Target, a KH domain protein from Rhabditida (possibly one domain of a larger protein): MKESFGLLNVTIPSDLGGTIIGRGGDRINRIRDESGAQIQLEPSTGQEERVITITGTQTQIHAAQYLLQQWSVQIGFKL

Starting binder, a nanobody (VHH), numbered sequentially along its chain: EVQLQASGGGLVQAGGSLRLSCAASGSNVRIESSAWYRQSPGKERELVAKSFDGYTDYADSVKGRFTISNDAAKNTVDLQMNSLKPEDTAVYYCNAGVLTGNTLRLGGAGVWGQGTQVTVSS

This is the structural model for those sequences.
Amino acid sequence: MKESFGLLNVTIPSDLGGTIIGRGGDRINRIRDESGAQIQLEPSTGQEERVITITGTQTQIHAAQYLLQQWSVQIGFKL
Amino acid sequence: EVQLQASGGGLVQAGGSLRLSCAASGSNVRIESSAWYRQSPGKERELVAKSFDGYTDYADSVKGRFTISNDAAKNTVDLQMNSLKPEDTAVYYCNAGVLTGNTLRLGGAGVWGQGTQVTVSS
Repeated sequence: MKESFGLLNVTIPSDLGGTIIGRGGDRINRIRDESGAQIQLEPSTGQEERVITITGTQTQIHAAQYLLQQWSVQIGFKL
Repeated sequence: EVQLQASGGGLVQAGGSLRLSCAASGSNVRIESSAWYRQSPGKERELVAKSFDGYTDYADSVKGRFTISNDAAKNTVDLQMNSLKPEDTAVYYCNAGVLTGNTLRLGGAGVWGQGTQVTVSS
């Protein structure tokens, strides 16, 4: 069976970048570890949105996407 | 630019039903994930339902009564609320992850719809 390799760009509001990284990078590293995906927070451009690039197999990207969505939902509790 | 709008609230008697909708505006957009929240006066906002890739999950207090679903024709995520109780009275908010091309925009403070009031009378 042939594994697919893919890329997904995820944008978040720029002011949430630190929330996703977490203290000492622990949150973003946990997402990397649990998903197996390669996750890169792109440099800030001064724009309202910040970009996270996710690469890996479709299964890995899907897992990373799910974990990011869970963090996004939890952040929403503080509105 | 993608914006979300929640609608469908209103006044309903206990035991009644309402259907809320969260619509994403823009061309060539697809809702990939969504969540519904509610907030009653004096309480913290709570998660009511969430959906990702066909998987759904619900707060225990609404399980069996509420159903989150996708309406592909309208590009909305809906919350069907049945057997409503007075304790379901709240402002309901939606949040969504929206895919455009190869870019997923995840919800945060800037991707929330305005709330819609649901009032359940006894």

The site combines a strand with a helix and the loop that follows it. Binder CDR3 pairs with the strand through backbone hydrogen bonds to target N9 and T11, while CDR1, CDR2 and framework residues meet the helix around target Q65, Y66, Q69 and V73. All structures and effects described here come from computation, not experiment. Mutations always refer to the binder.

## Trial 1: L106I

L106, in CDR3, lies against target V10, L68 and Q69 and shares backbone hydrogen bonding with T11. Binding is computed for the L106I variant, and the result is a gain over the starting design. I106 keeps the backbone pairing and rests on target V10 and I12. Isoleucine branches at its β-carbon and favors extended backbones, which may suit this hydrophobic stretch of strand. The mutation is carried forward.

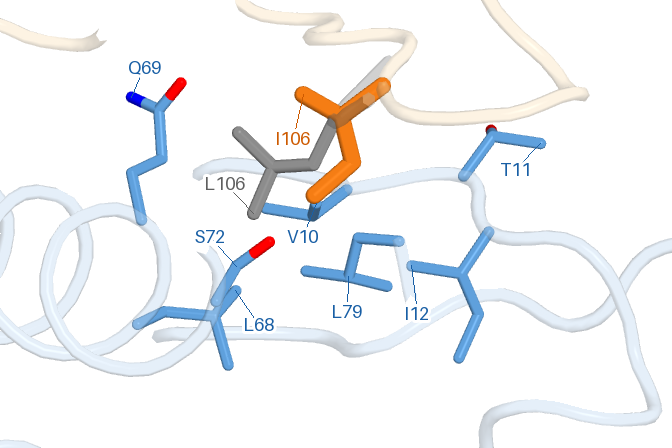
L106I near target V10, T11 and I12, with the old side chain in gray, the new one in orange and target residues in blue. In every panel, a dashed line is a polar contact in that particular model; the discussion ignores those that don't recur across predictions.

## Trial 2: Y55H

Y55, in CDR2, only grazes target Y66, Q70 and V73. The Y55H variant is predicted to bind about as well as the best design so far. H55 settles against target Y66, and binder Y37 gains contact with target F77, but these contacts bring no clear benefit. Y55 stays.

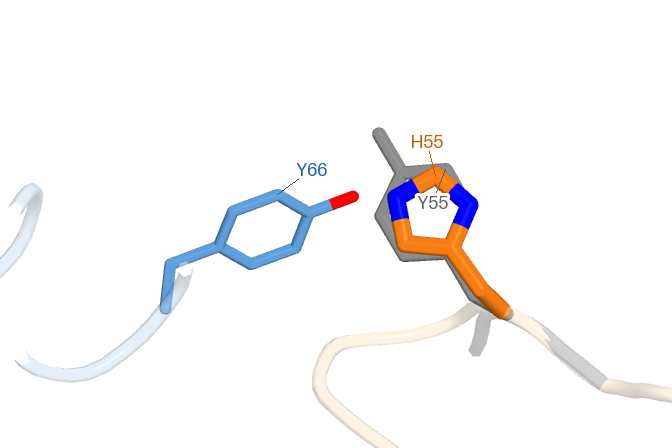
Y55H beside target Y66, with the old binder laid onto the new pose.

## Trial 3: R105S

R105, in CDR3, lies along target T11 and forms a salt bridge with E49. Following R105S, the modelled complex is less stable. Serine merely brushes T11 and has neither the reach nor the charge to pair with E49, which probably explains the loss. R105 is retained.

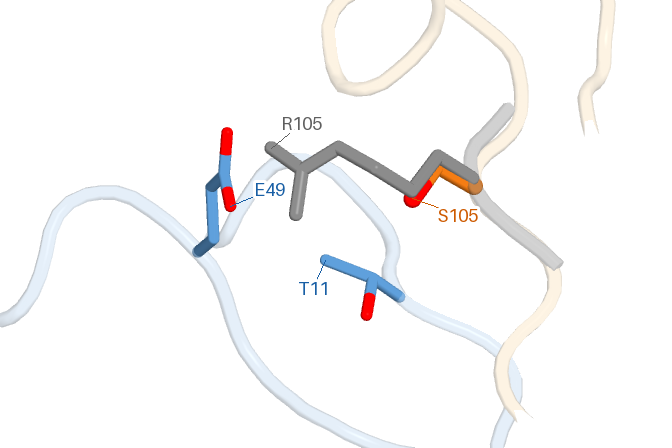
R105S with target T11 and E49.

## Trial 4: E32D

E32, in CDR1, hydrogen-bonds to target Q65. E32D is expected to leave the binder holding the target less tightly. D32 makes the same bond, so the contacts do not explain the result, although the shorter side chain may reach its partner with poorer geometry. E32 is retained.

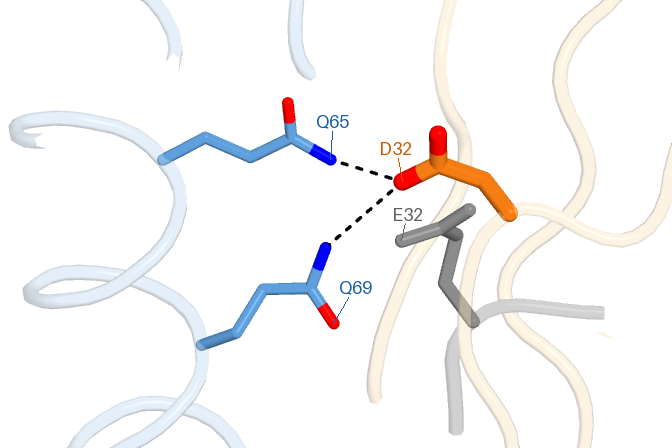
E32D with target Q65 and Q69.

## Trial 5: F52D

F52, in CDR2, covers target Y66, Q69 and Q70 on the helix. For the F52D variant, computed binding shows a large loss relative to the best design so far. D52 touches only Q69. A small, charged side chain is probably a poor substitute for a broad nonpolar ring on this surface. The mutation is discarded.

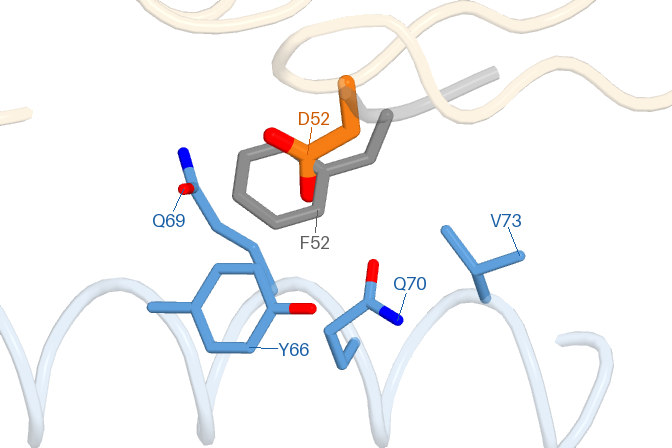
F52D with target Y66, Q69, Q70 and V73.

## Trial 6: A109S

A109, in CDR3, nestles among target T11, I12, P13 and E49. The A109S variant is predicted to bind about equally well. Serine keeps these contacts and adds hydrogen bonds to E49 and the backbone of I12. The cost of stripping water from its hydroxyl may offset what those bonds provide. A109 stays.

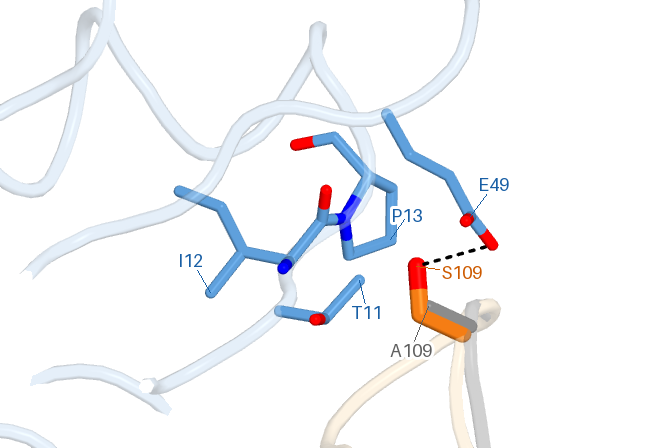
A109S with target T11, I12, P13 and E49.

## Trial 7: L99D/N102G

Both positions are in CDR3, where L99 lightly touches target L8 and N102 pairs its backbone with N9. Following L99D/N102G, the complex is predicted to be far less stable. The variant has no reliable bound pose, so its contacts cannot be read. A charge near L8 or a more flexible backbone at 102 could be responsible, but the effects cannot be separated. Neither mutation is kept.

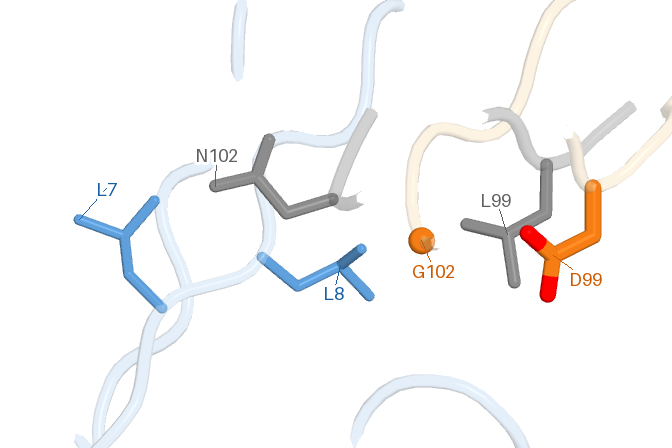
L99D/N102G near target L7 and L8, with the variant laid onto the earlier design's pose.

## Trial 8: L104R

L104, in CDR3, makes backbone hydrogen bonds with target N9 and T11, and its side chain contacts V10 and Q65. L104R is expected to leave the binder attached far less tightly. No convincing pose emerges. A long, charged side chain probably fits poorly between strand and helix and may disturb the backbone pairing. L104 is retained.

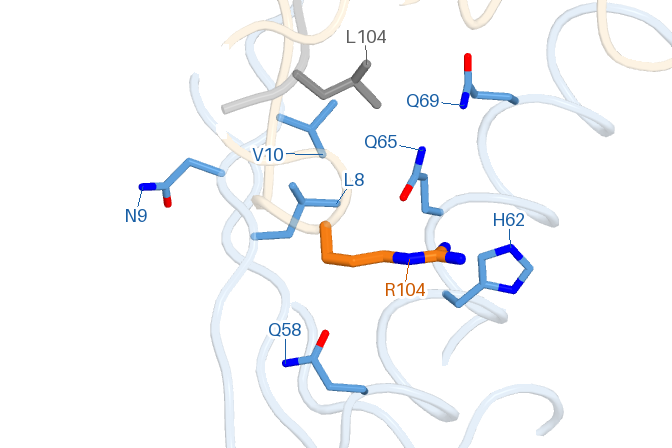
L104R near target N9, V10 and Q65, with the variant laid onto the earlier design's pose.

## Trial 9: T103V

T103, in CDR3, makes only glancing contact with target L8, N9 and T11. Computed binding for the T103V variant is on a par with the best design so far. Valine has a similar shape and touches the same residues just as lightly, suggesting that the threonine hydroxyl contributes little. T103 stays.

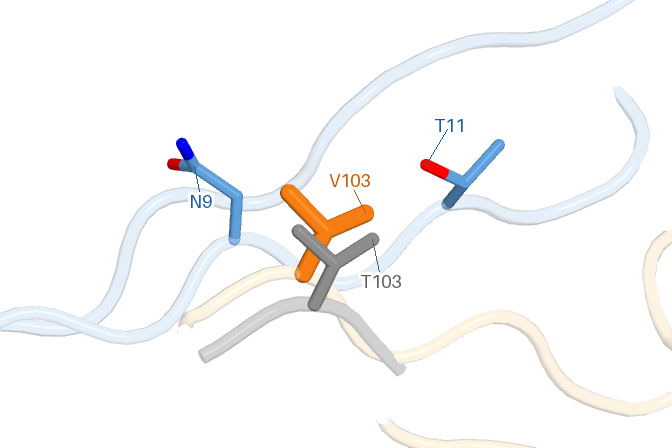
T103V with target N9 and T11.

## Trial 10: F52M/D53L

In CDR2, F52 lies across target Y66, Q69 and Q70, and D53 also contacts Y66. The F52M/D53L variant is predicted to bind more weakly. M52 keeps Q69 and Q70 but loses Y66, L53 still meets Y66, and binder I106 gains contact with target S72. Loss of the ring at 52 is a plausible cause, as with F52D, though D53L may contribute. Both mutations are dropped.

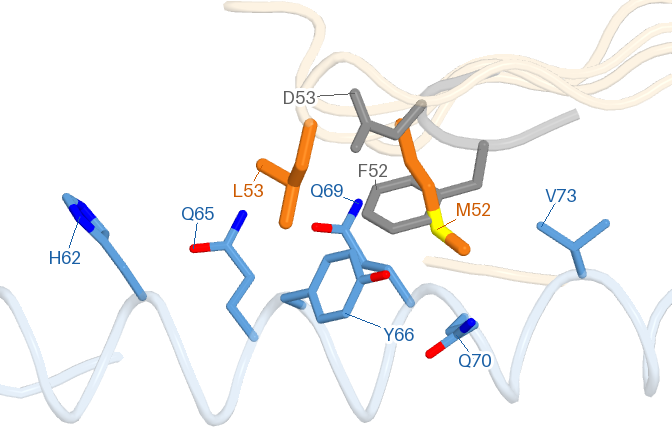
F52M/D53L with target Y66, Q69, Q70 and nearby residues.

## Trial 11: D57N/Y58F

Neither D57 nor Y58, both in CDR2, has a lasting contact with the target. Following D57N/Y58F, the modelled complex is more stable. N57 rests on target V73 and hydrogen-bonds to its backbone, F58 makes no consistent contact, and binder L104 loses its contact with target Q65. A neutral amide can donate a hydrogen bond to a backbone carbonyl, which a carboxylate cannot, but no variant isolates D57N. Both mutations are carried forward.

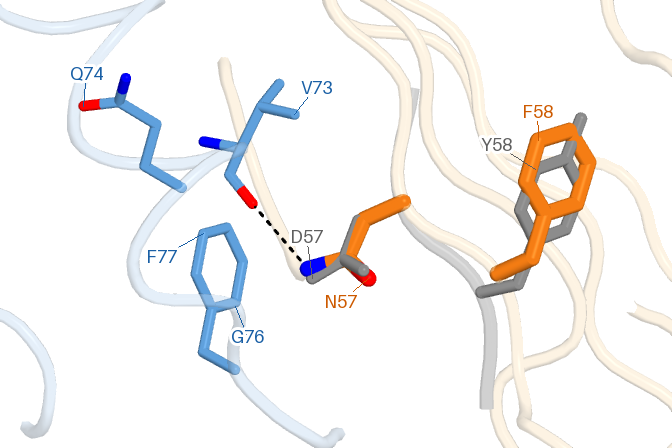
D57N/Y58F with target V73, Q74, G76 and F77.

## Trial 12: T103S

T103 still only skims target L8, N9 and T11. T103S is expected to leave the binder gripping the target more tightly. S103 brushes just L8 and N9, so the contacts do not account for the gain. Threonine and valine are both β-branched and performed alike, so removing the branch may let CDR3 settle more easily along the strand. The mutation is carried forward.

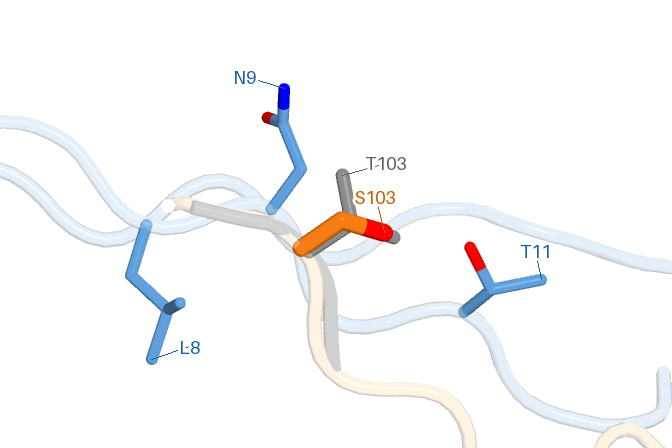
T103S with target L8, N9 and T11.

## Trial 13: T56S

T56, in CDR2, has marginal contact with target V73. For the T56S variant, computed binding matches the best design so far. Serine makes the same faint contact, so the methyl group appears to matter little here. T56 stays.

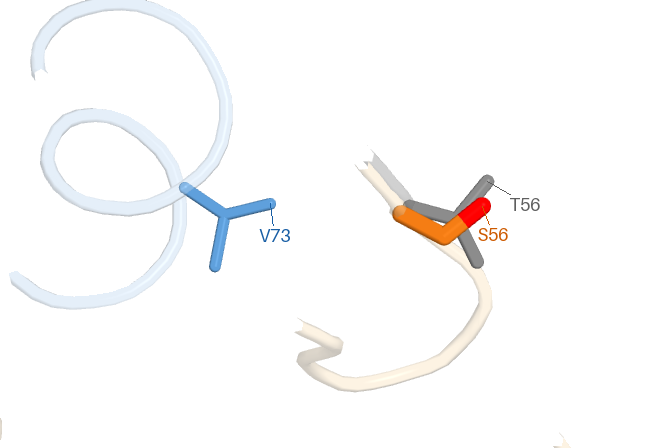
T56S beside target V73.

## Trial 14: L104K

L104 pairs its backbone with target N9 and T11, and its side chain now sits against V10 and Q69. The L104K variant is predicted to bind far more weakly. As with arginine, no dependable pose is found, which supports the inference that a long, positively charged side chain is unsuitable next to V10. L104 is retained.

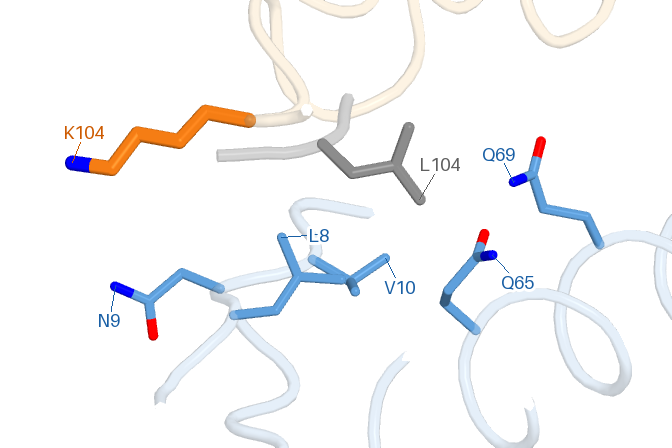
L104K near target V10, Q65 and Q69, with the variant laid onto the earlier design's pose.

## Trial 15: G108S

G108, in CDR3, just reaches target P13. Following G108S, the modelled complex is about equally stable. Serine also only grazes P13, suggesting room for a small side chain but little for it to engage. G108 stays.

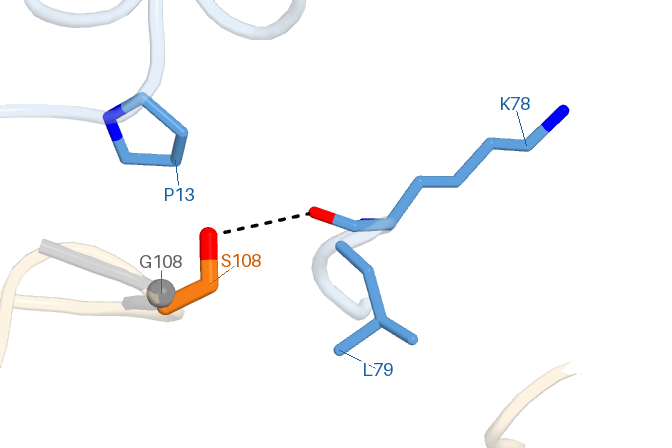
G108S with target P13, K78 and L79.

## Trial 16: K50Y/F52N

In CDR2, K50 hydrogen-bonds to the backbone of target S72 and lies along V73 and F77, while F52 covers Y66, Q69 and Q70. K50Y/F52N is expected to leave the binder much less tightly bound. The variant lacks a trustworthy pose. It removes both an amine suited to the carbonyls at the helix end and the ring at 52, and either loss could be responsible. Neither mutation is kept.

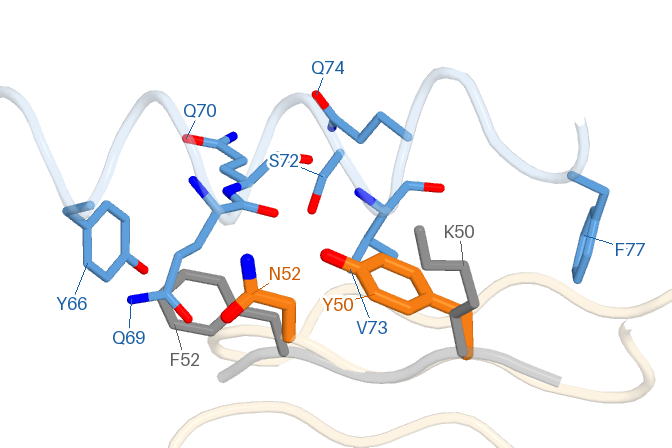
K50Y/F52N near target Y66, Q69, S72, V73 and F77, with the variant laid onto the earlier design's pose.

## Trial 17: N57L/L104Y

N57 hydrogen-bonds to the backbone of target V73 and Q74 and contacts V73 and F77. L104 pairs with the strand and meets target V10 and Q69. Computed binding for the N57L/L104Y variant falls far below the best design so far. No pose can be assigned with confidence. Leucine cannot make the side-chain hydrogen bonds of N57, and tyrosine may be too bulky at 104, but their shares are unknown. Both mutations are dropped.

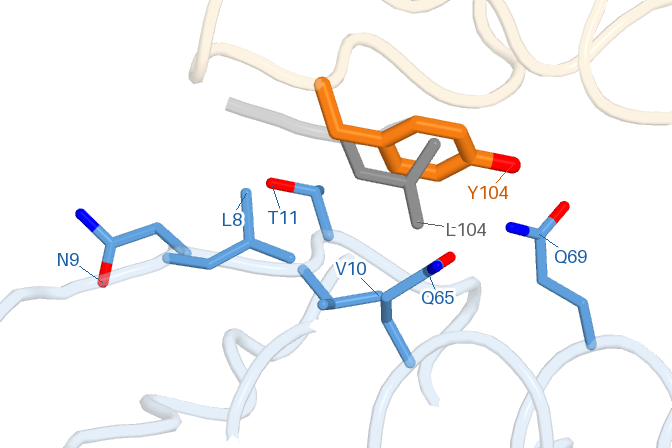
L104Y near target V10, Q65 and Q69, with the variant laid onto the earlier design's pose.

## Trial 18: Y55H

In the best design so far, Y55 leans on target Q70 and hydrogen-bonds to it. The Y55H variant is predicted to bind more strongly. H55 keeps both interactions and adds a hydrogen bond to target Y66, while binder N57 loses its bond to the V73 backbone. The same mutation was neutral in trial 2, so the intervening changes may have positioned CDR2 for histidine to bridge Y66 and Q70. It is carried forward.

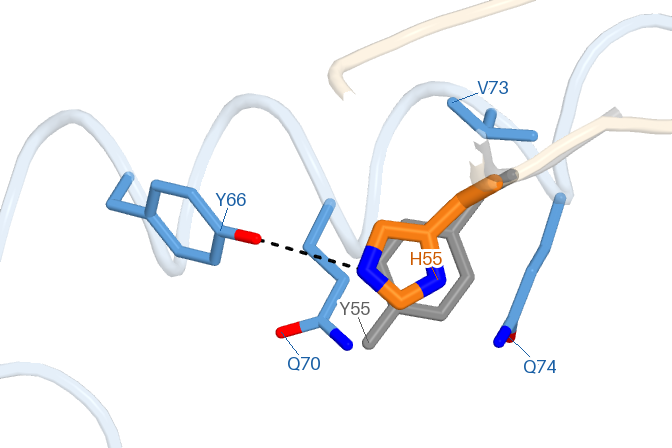
Y55H with target Y66, Q70, V73 and Q74.

## Trial 19: N57F/A109F

N57 contacts target V73 and F77, and A109 sits among T11, I12, P13 and E49. Following N57F/A109F, the modelled complex is much less stable. F57 moves to target G76, and F109 loses T11 while reaching E48. Elsewhere, binder S33 replaces E32 in bonding to target Q69, K50 loses its bond to the I75 backbone, and A59 leaves F77. These scattered changes suggest that one or both rings displace the binder. Neither mutation is kept.

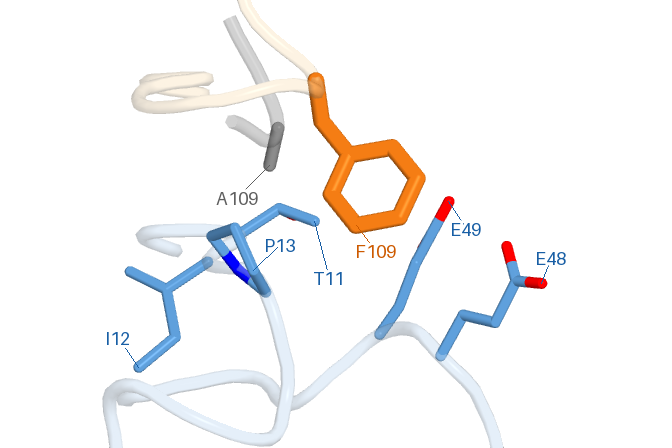
A109F with target T11, I12, P13, E48 and E49.

## The best design

The best design overall carries Y55H/D57N/Y58F/T103S/L106I. It has a confidently modelled interface and is predicted to bind far better than the starting design.

Final sequence: EVQLQASGGGLVQAGGSLRLSCAASGSNVRIESSAWYRQSPGKERELVAKSFDGHTNFADSVKGRFTISNDAAKNTVDLQMNSLKPEDTAVYYCNAGVLTGNSLRIGGAGVWGQGTQVTVSS

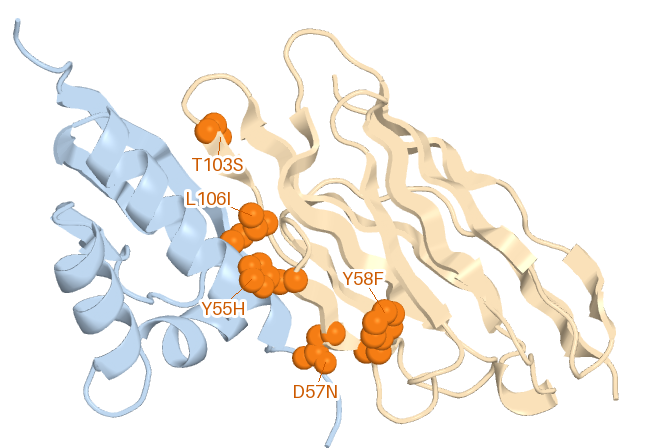
The final complex, with the target in pale blue, the binder in pale orange and side chains that differ from the start as orange spheres.

## What the target wants

Along the strand, the predictions favor a CDR3 that pairs its backbone with target N9 and T11 through binder positions 102, 104 and 106. They favor aliphatic side chains against target V10 and I12, with leucine at 104 and isoleucine at 106, and a long positive side chain at 105 to reach target E49. Serine is preferred at 103, and alanine or serine suits 109.

On the helix, they favor phenylalanine at binder 52 across target Y66, Q69 and Q70, and glutamate over aspartate at 32. Histidine at 55 helps in the later design, where it bonds to Y66 and Q70. Near the helix end, the best model places binder K50 against the backbone of target S72 and I75, and N57, introduced with F58, against V73 and F77.

The predictions argue against arginine or lysine at 104, aspartate at 52 and serine at 105. Large hydrophobic residues at 57, aromatics at 50, 104 or 109, and L99D/N102G also warrant caution, though each was tested only in combination. Small changes at the peripheral positions 56 and 108 bring no predicted benefit.